Our target was a RelE/ParE family toxin from a type II toxin-antitoxin system of Actinomycetes. The site lay mostly on its helices, along with a short stretch of strand, and offered a hydrophobic surface mixed with acidic side chains.

Here is the target: MSWTVTWEPSAVNATVRHLEEHPETLNEVFEASDLLAEDPKPAGSVPWGSSHRRLRVGRWRILYRIDDVNQTLHIEHVGFTA

And here is the starting minibinder, 67 residues long: MSTKEQIDEVIEQLEKVAERLKKDPKSPAINMKVAVLIARARSLLKRWAREQREARRASGGGEEEEQ

The binder used two helices. On the first, I11, L14, E15, A18, L21 and K22 covered the target from E20 back to E8. On the second, V34, I38, A41, R42, L45 and W48 faced a surface that included target W7, L19, P23 and F30. All the structures and outcomes I describe came from computer prediction, and none was measured. Each mutant was compared with the best design up to that point, which I call the template.

The first mutant, V34W, was inferior by the score. Valine on the second helix had rested against target W7, whereas tryptophan hydrogen-bonded to target T6 and lay against E8 and P9. The binder shifted, its L14 and A18 losing their contacts, so the bulky ring probably cost more than it added.

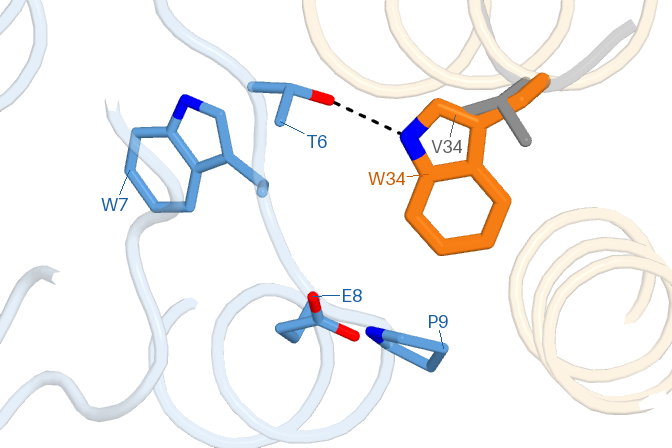
V34W near target T6, W7, E8 and P9, with the old binder laid onto the new pose, the old side chain gray, the new one orange and target residues blue. Here and below, any dashes link polar atoms that lie close in one sampled model; the description keeps to bonds found in a majority of the models.

With R42F, the modelled interface deteriorated. This second-helix arginine had leaned on target F30 and formed a salt bridge with target D34. Phenylalanine found no lasting partner, and the binder sat differently.

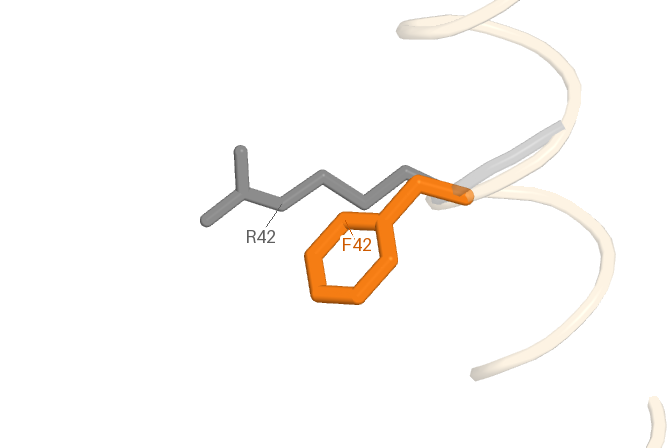
R42F, with the old binder laid onto the new pose and no target residue near enough to draw.

L21V/K22V was predicted to be severely damaging. Both first-helix residues had touched target P9, with the leucine also reaching E8, and now the binder could not be placed reliably. This pair alone could not tell us which substitution was responsible.

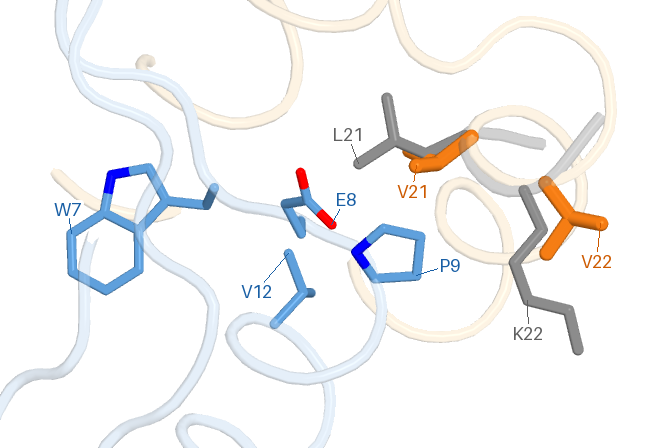
L21V/K22V laid onto the template's pose, beside target W7, E8, P9 and V12.

L21V by itself was also far inferior, again with no dependable binding position, so this one substitution sufficed. Valine is shorter than leucine and less comfortable in a helix, and it may have been unable to cover target E8 and P9.

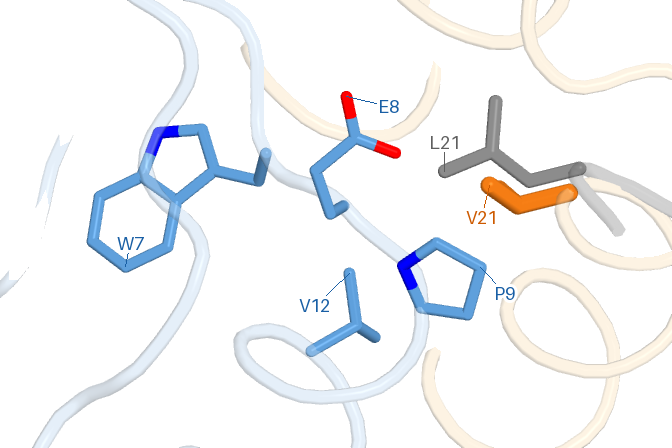
L21V beside target W7, E8, P9 and V12.

I11L made the modelled interface deteriorate sharply. Isoleucine, early in the first helix, had sat against target L19 and E20, but its isomer left the binder's placement uncertain. Since the two are similarly hydrophobic, the shape of the side chain seemed to matter.

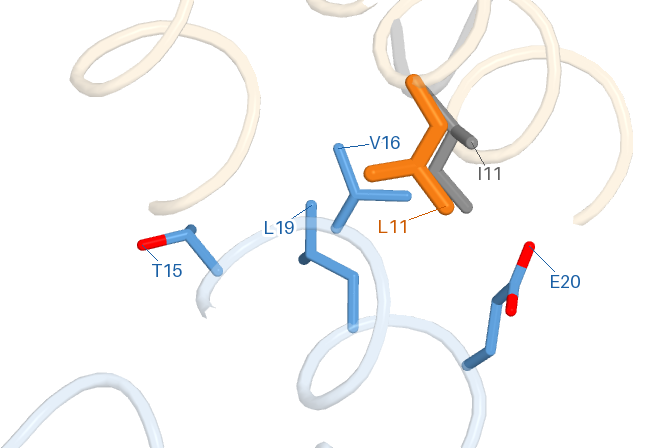
I11L laid onto the template's pose, near target V16, L19 and E20.

K22E was predicted to be tolerated, and the template stayed as it was. Glutamate lay against target P9 just as lysine had. That suggested a contact made by the side chain's carbon stem, with little regard for charge.

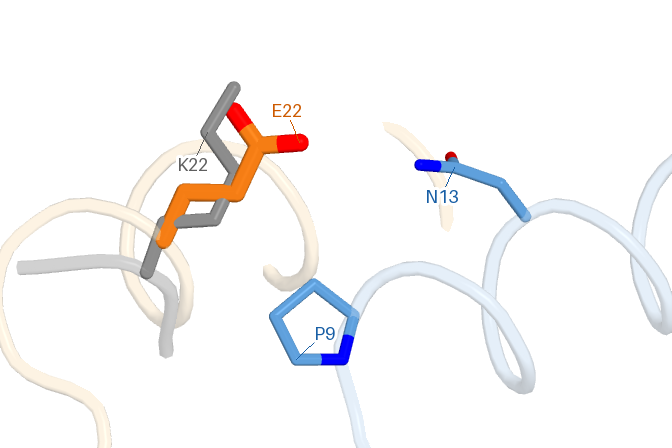
K22E with target P9 and N13.

N31S came out inferior by the score. Asparagine on the second helix had only grazed target T6. Serine made no persistent contact, while binder V34 gained one with target V12. These small changes did not explain the loss.

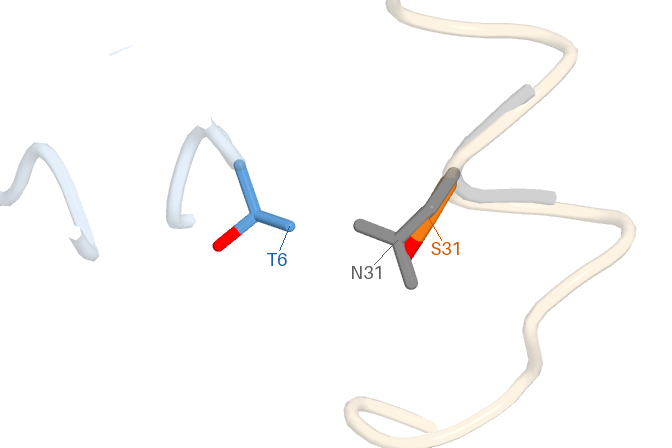
N31S beside target T6.

The pair A18G/L21F was predicted to be damaging. Phenylalanine kept leucine's partners and added target W7 and V12, but glycine gave up alanine's contact with V12. Binder P25 and L45 gained contacts, while its L14, K22 and V34 lost some. Either a more flexible helix or crowding by the ring could have been the cause.

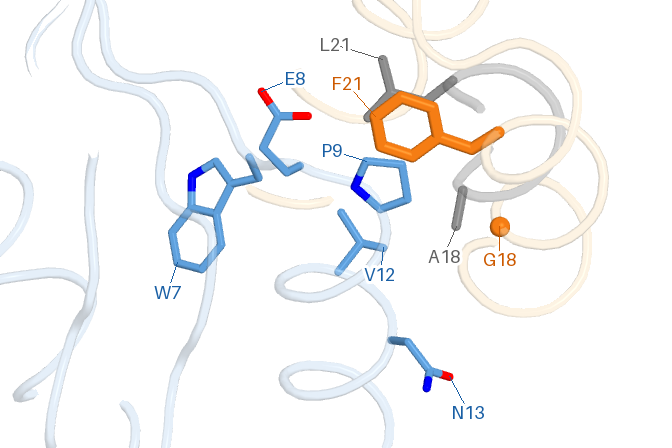
A18G/L21F with target W7, E8, P9, V12 and N13.

I11Y was far inferior by the score. Where isoleucine had fitted against target L19 and E20, tyrosine gave no trustworthy arrangement. Together with the leucine result, this pointed to a preference for isoleucine's compact, branched shape.

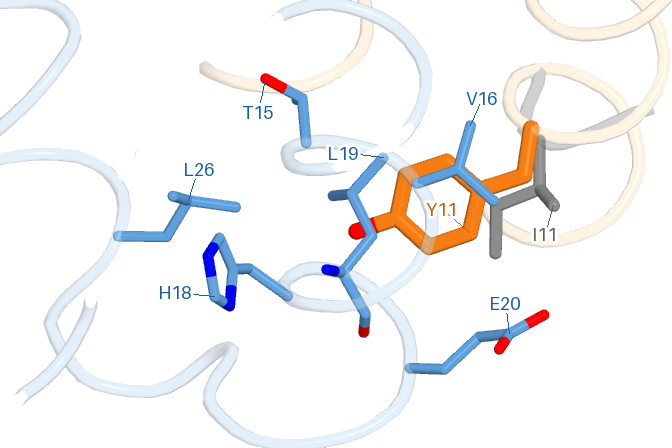
I11Y laid onto the template's pose, near target V16, L19, E20 and L26.

With E15K, the modelled interface improved. Glutamate on the first helix had touched target V16 while holding its negative charge near target E20. Lysine preserved the V16 contact and formed a salt bridge with E20, presumably turning repulsion into attraction. This mutant became the template.

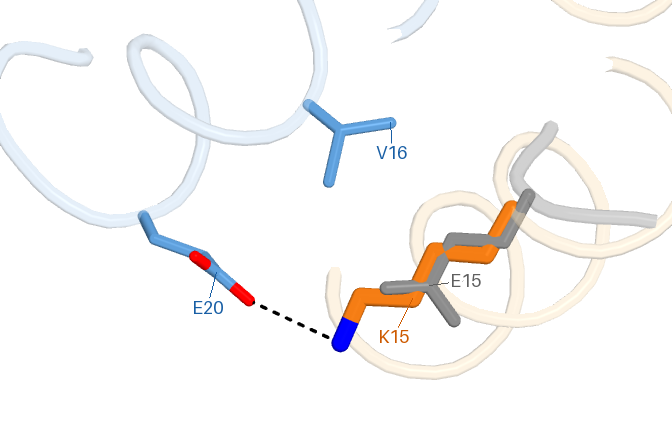
E15K with target V16 and E20.

K16R/N31K was about level by the score and was not kept. Binder position 16 had no regular target partner with either side chain, and lysine at 31 merely brushed target T6, as asparagine had. A backbone hydrogen bond linking binder R42 and target N27 disappeared without evident cost.

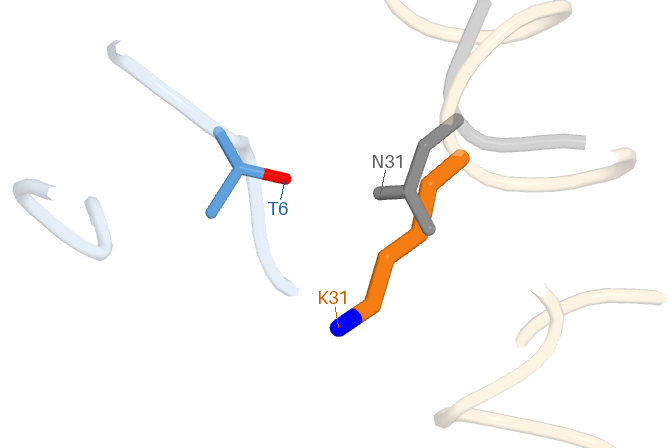
N31K beside target T6.

K46Q left the modelled interface essentially unchanged, so the template kept its lysine. Both side chains only skimmed target N27, suggesting that this second-helix position contributed little.

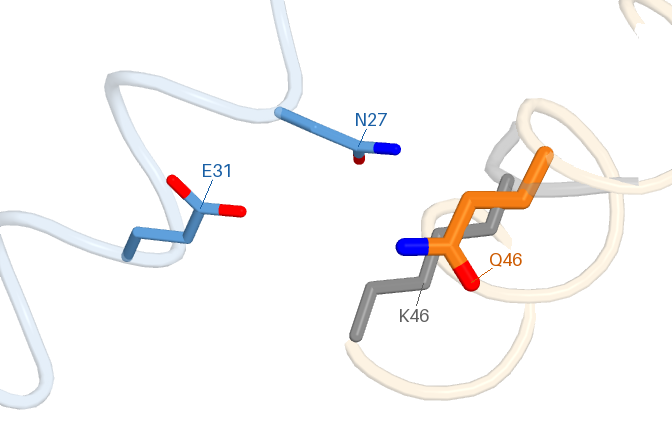
K46Q with target N27 and E31.

A18H/K33E was predicted to be advantageous. Alanine had touched only target V12, whereas histidine reached P9, V12 and N13 and hydrogen-bonded to the P9 backbone. Meanwhile, binder L14 let go of target V12, and binder L21 of target E8. Position 33, on the second helix, had no stable target contact before or after. Histidine offered the more visible explanation, but neither substitution was tried alone. Both joined E15K in the template.

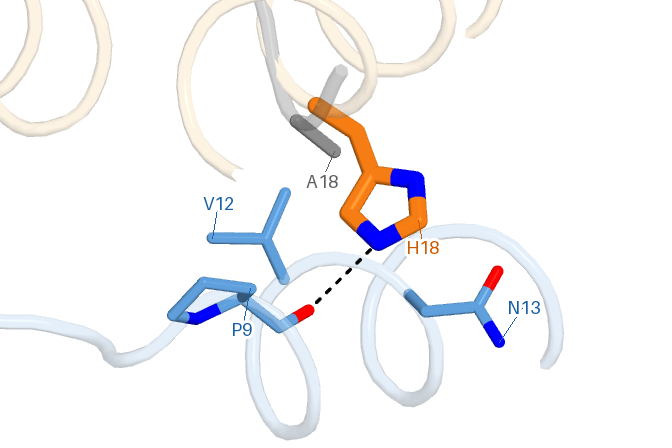
A18H with target P9, V12 and N13.

After I38G, the modelled interface deteriorated greatly. This second-helix isoleucine had spanned two aromatic residues, target W7 and F30. Glycine held neither, and the binder adopted another position, probably because a central hydrophobic support was gone.

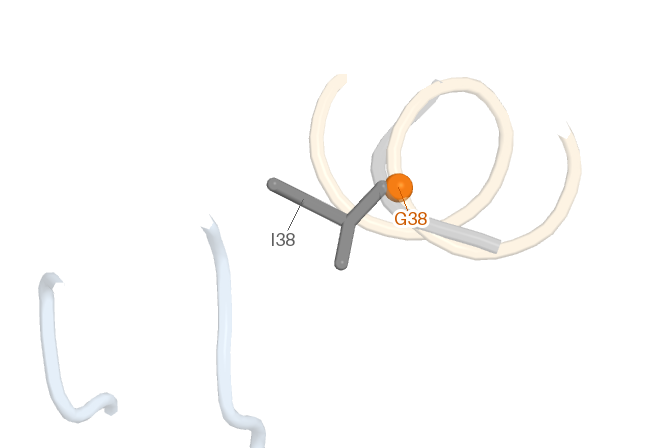
I38G, with the old binder laid onto the new pose and no target residue near enough to draw.

I11S/R42W was far inferior to the template by the score. It replaced both the isoleucine against target L19 and E20 and the arginine against target F30 and D34, and no reliable complex emerged. Serine may have been too small or tryptophan too large, but their effects could not be separated.

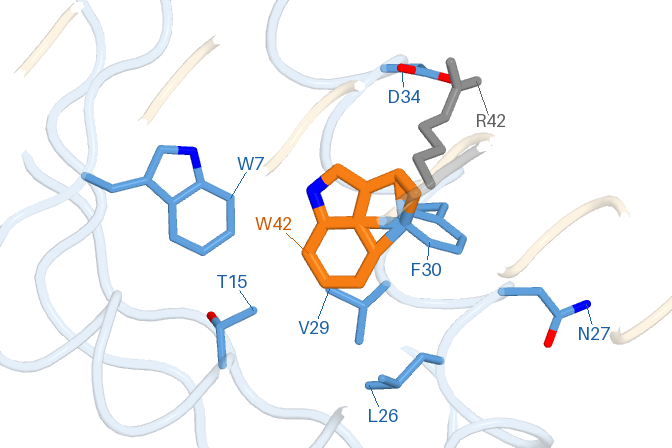
R42W with nearby target residues, including W7, N27, F30 and D34.

N31A/R42L was likewise predicted to be severely damaging, leaving the binder without a well-defined position. Asparagine had lightly touched target T6 and W7, while arginine had supplied the salt bridge to target D34. Both replacements removed polar groups, and either could have contributed.

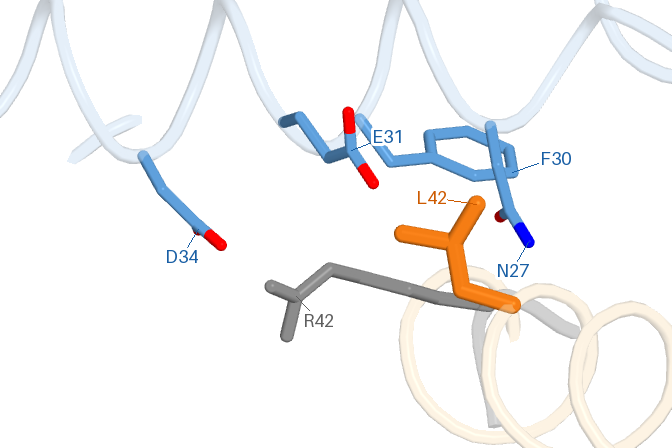
R42L laid onto the template's pose, near target N27, F30, E31 and D34.

R42H was superior by the score and was carried forward. Histidine gave up the salt bridge to target D34 but retained F30 and added contacts with N27 and E31. So the bridge was dispensable. Given phenylalanine's earlier result, a compact, polar ring may have suited this partly hydrophobic, partly polar patch better than a purely hydrophobic one.

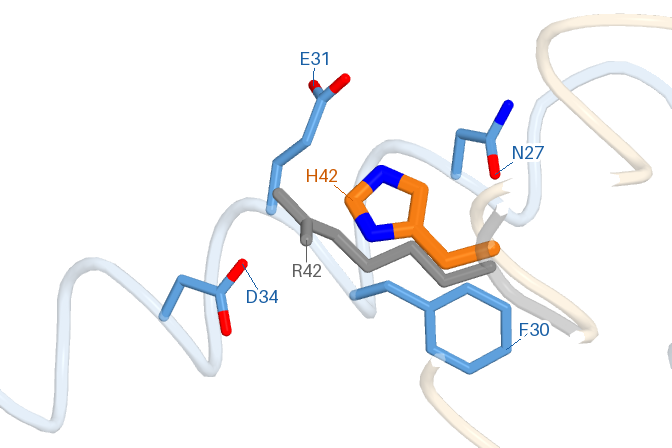
R42H with target N27, F30, E31 and D34.

K46I was predicted to be tolerated, though it was not retained. Lysine's faint contact with target N27 vanished with isoleucine, again consistent with a peripheral position.

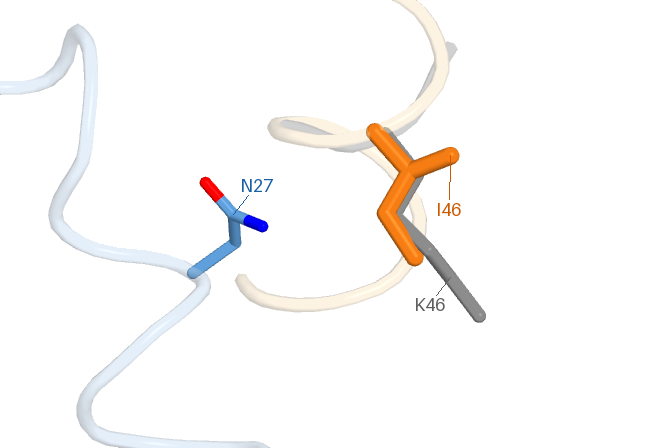
K46I beside target N27.

With L14Q, the modelled interface deteriorated drastically. Leucine on the first helix had rested on target V16, and glutamine left no convincing placement. The likely problem was burying a polar amide against a hydrophobic surface.

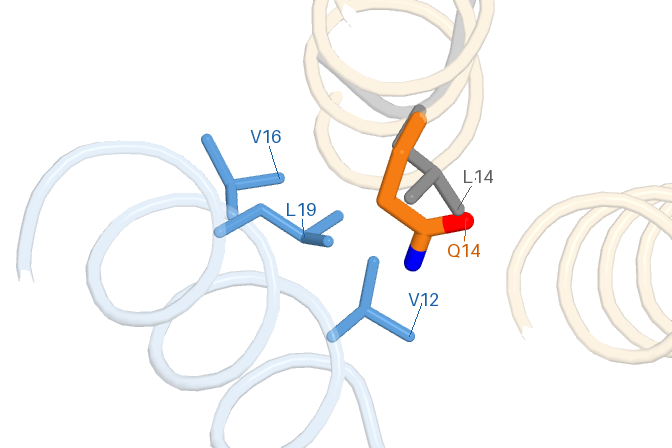
L14Q laid onto the template's pose, near target V12, V16 and L19.

The best design overall therefore carried E15K/A18H/K33E/R42H. It was far superior to the start by the score, and its interface was predicted with confidence.

Here is its sequence: MSTKEQIDEVIEQLKKVHERLKKDPKSPAINMEVAVLIARAHSLLKRWAREQREARRASGGGEEEEQ

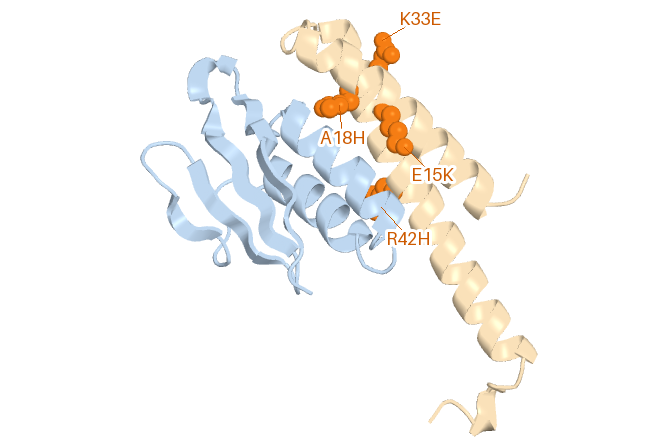
The final complex, with the target pale blue, the binder pale orange and the side chains that differ from the start as orange spheres.

So what did this target want from a binder? The predictions favored closely fitted hydrophobic side chains: I11 against target L19, L14 against target V16, L21 against target P9, a modest V34 against target W7, and I38 across target W7 and F30. Binder A41, L45 and W48 completed that surface, although they were never varied.

Around it, the predictions favored polar residues matched to their neighbours: lysine at 15 facing target E20, histidine at 42 against target N27, F30 and E31, and histidine at 18 by the target P9 backbone, the last tested only alongside K33E. Binder position 46 was permissive, and 22 accepted a charge reversal. What the predictions argued against was shrinking, enlarging or rebranching the fitted hydrophobic residues, making position 14 polar, putting phenylalanine at 42, or leaving a negative charge beside target E20.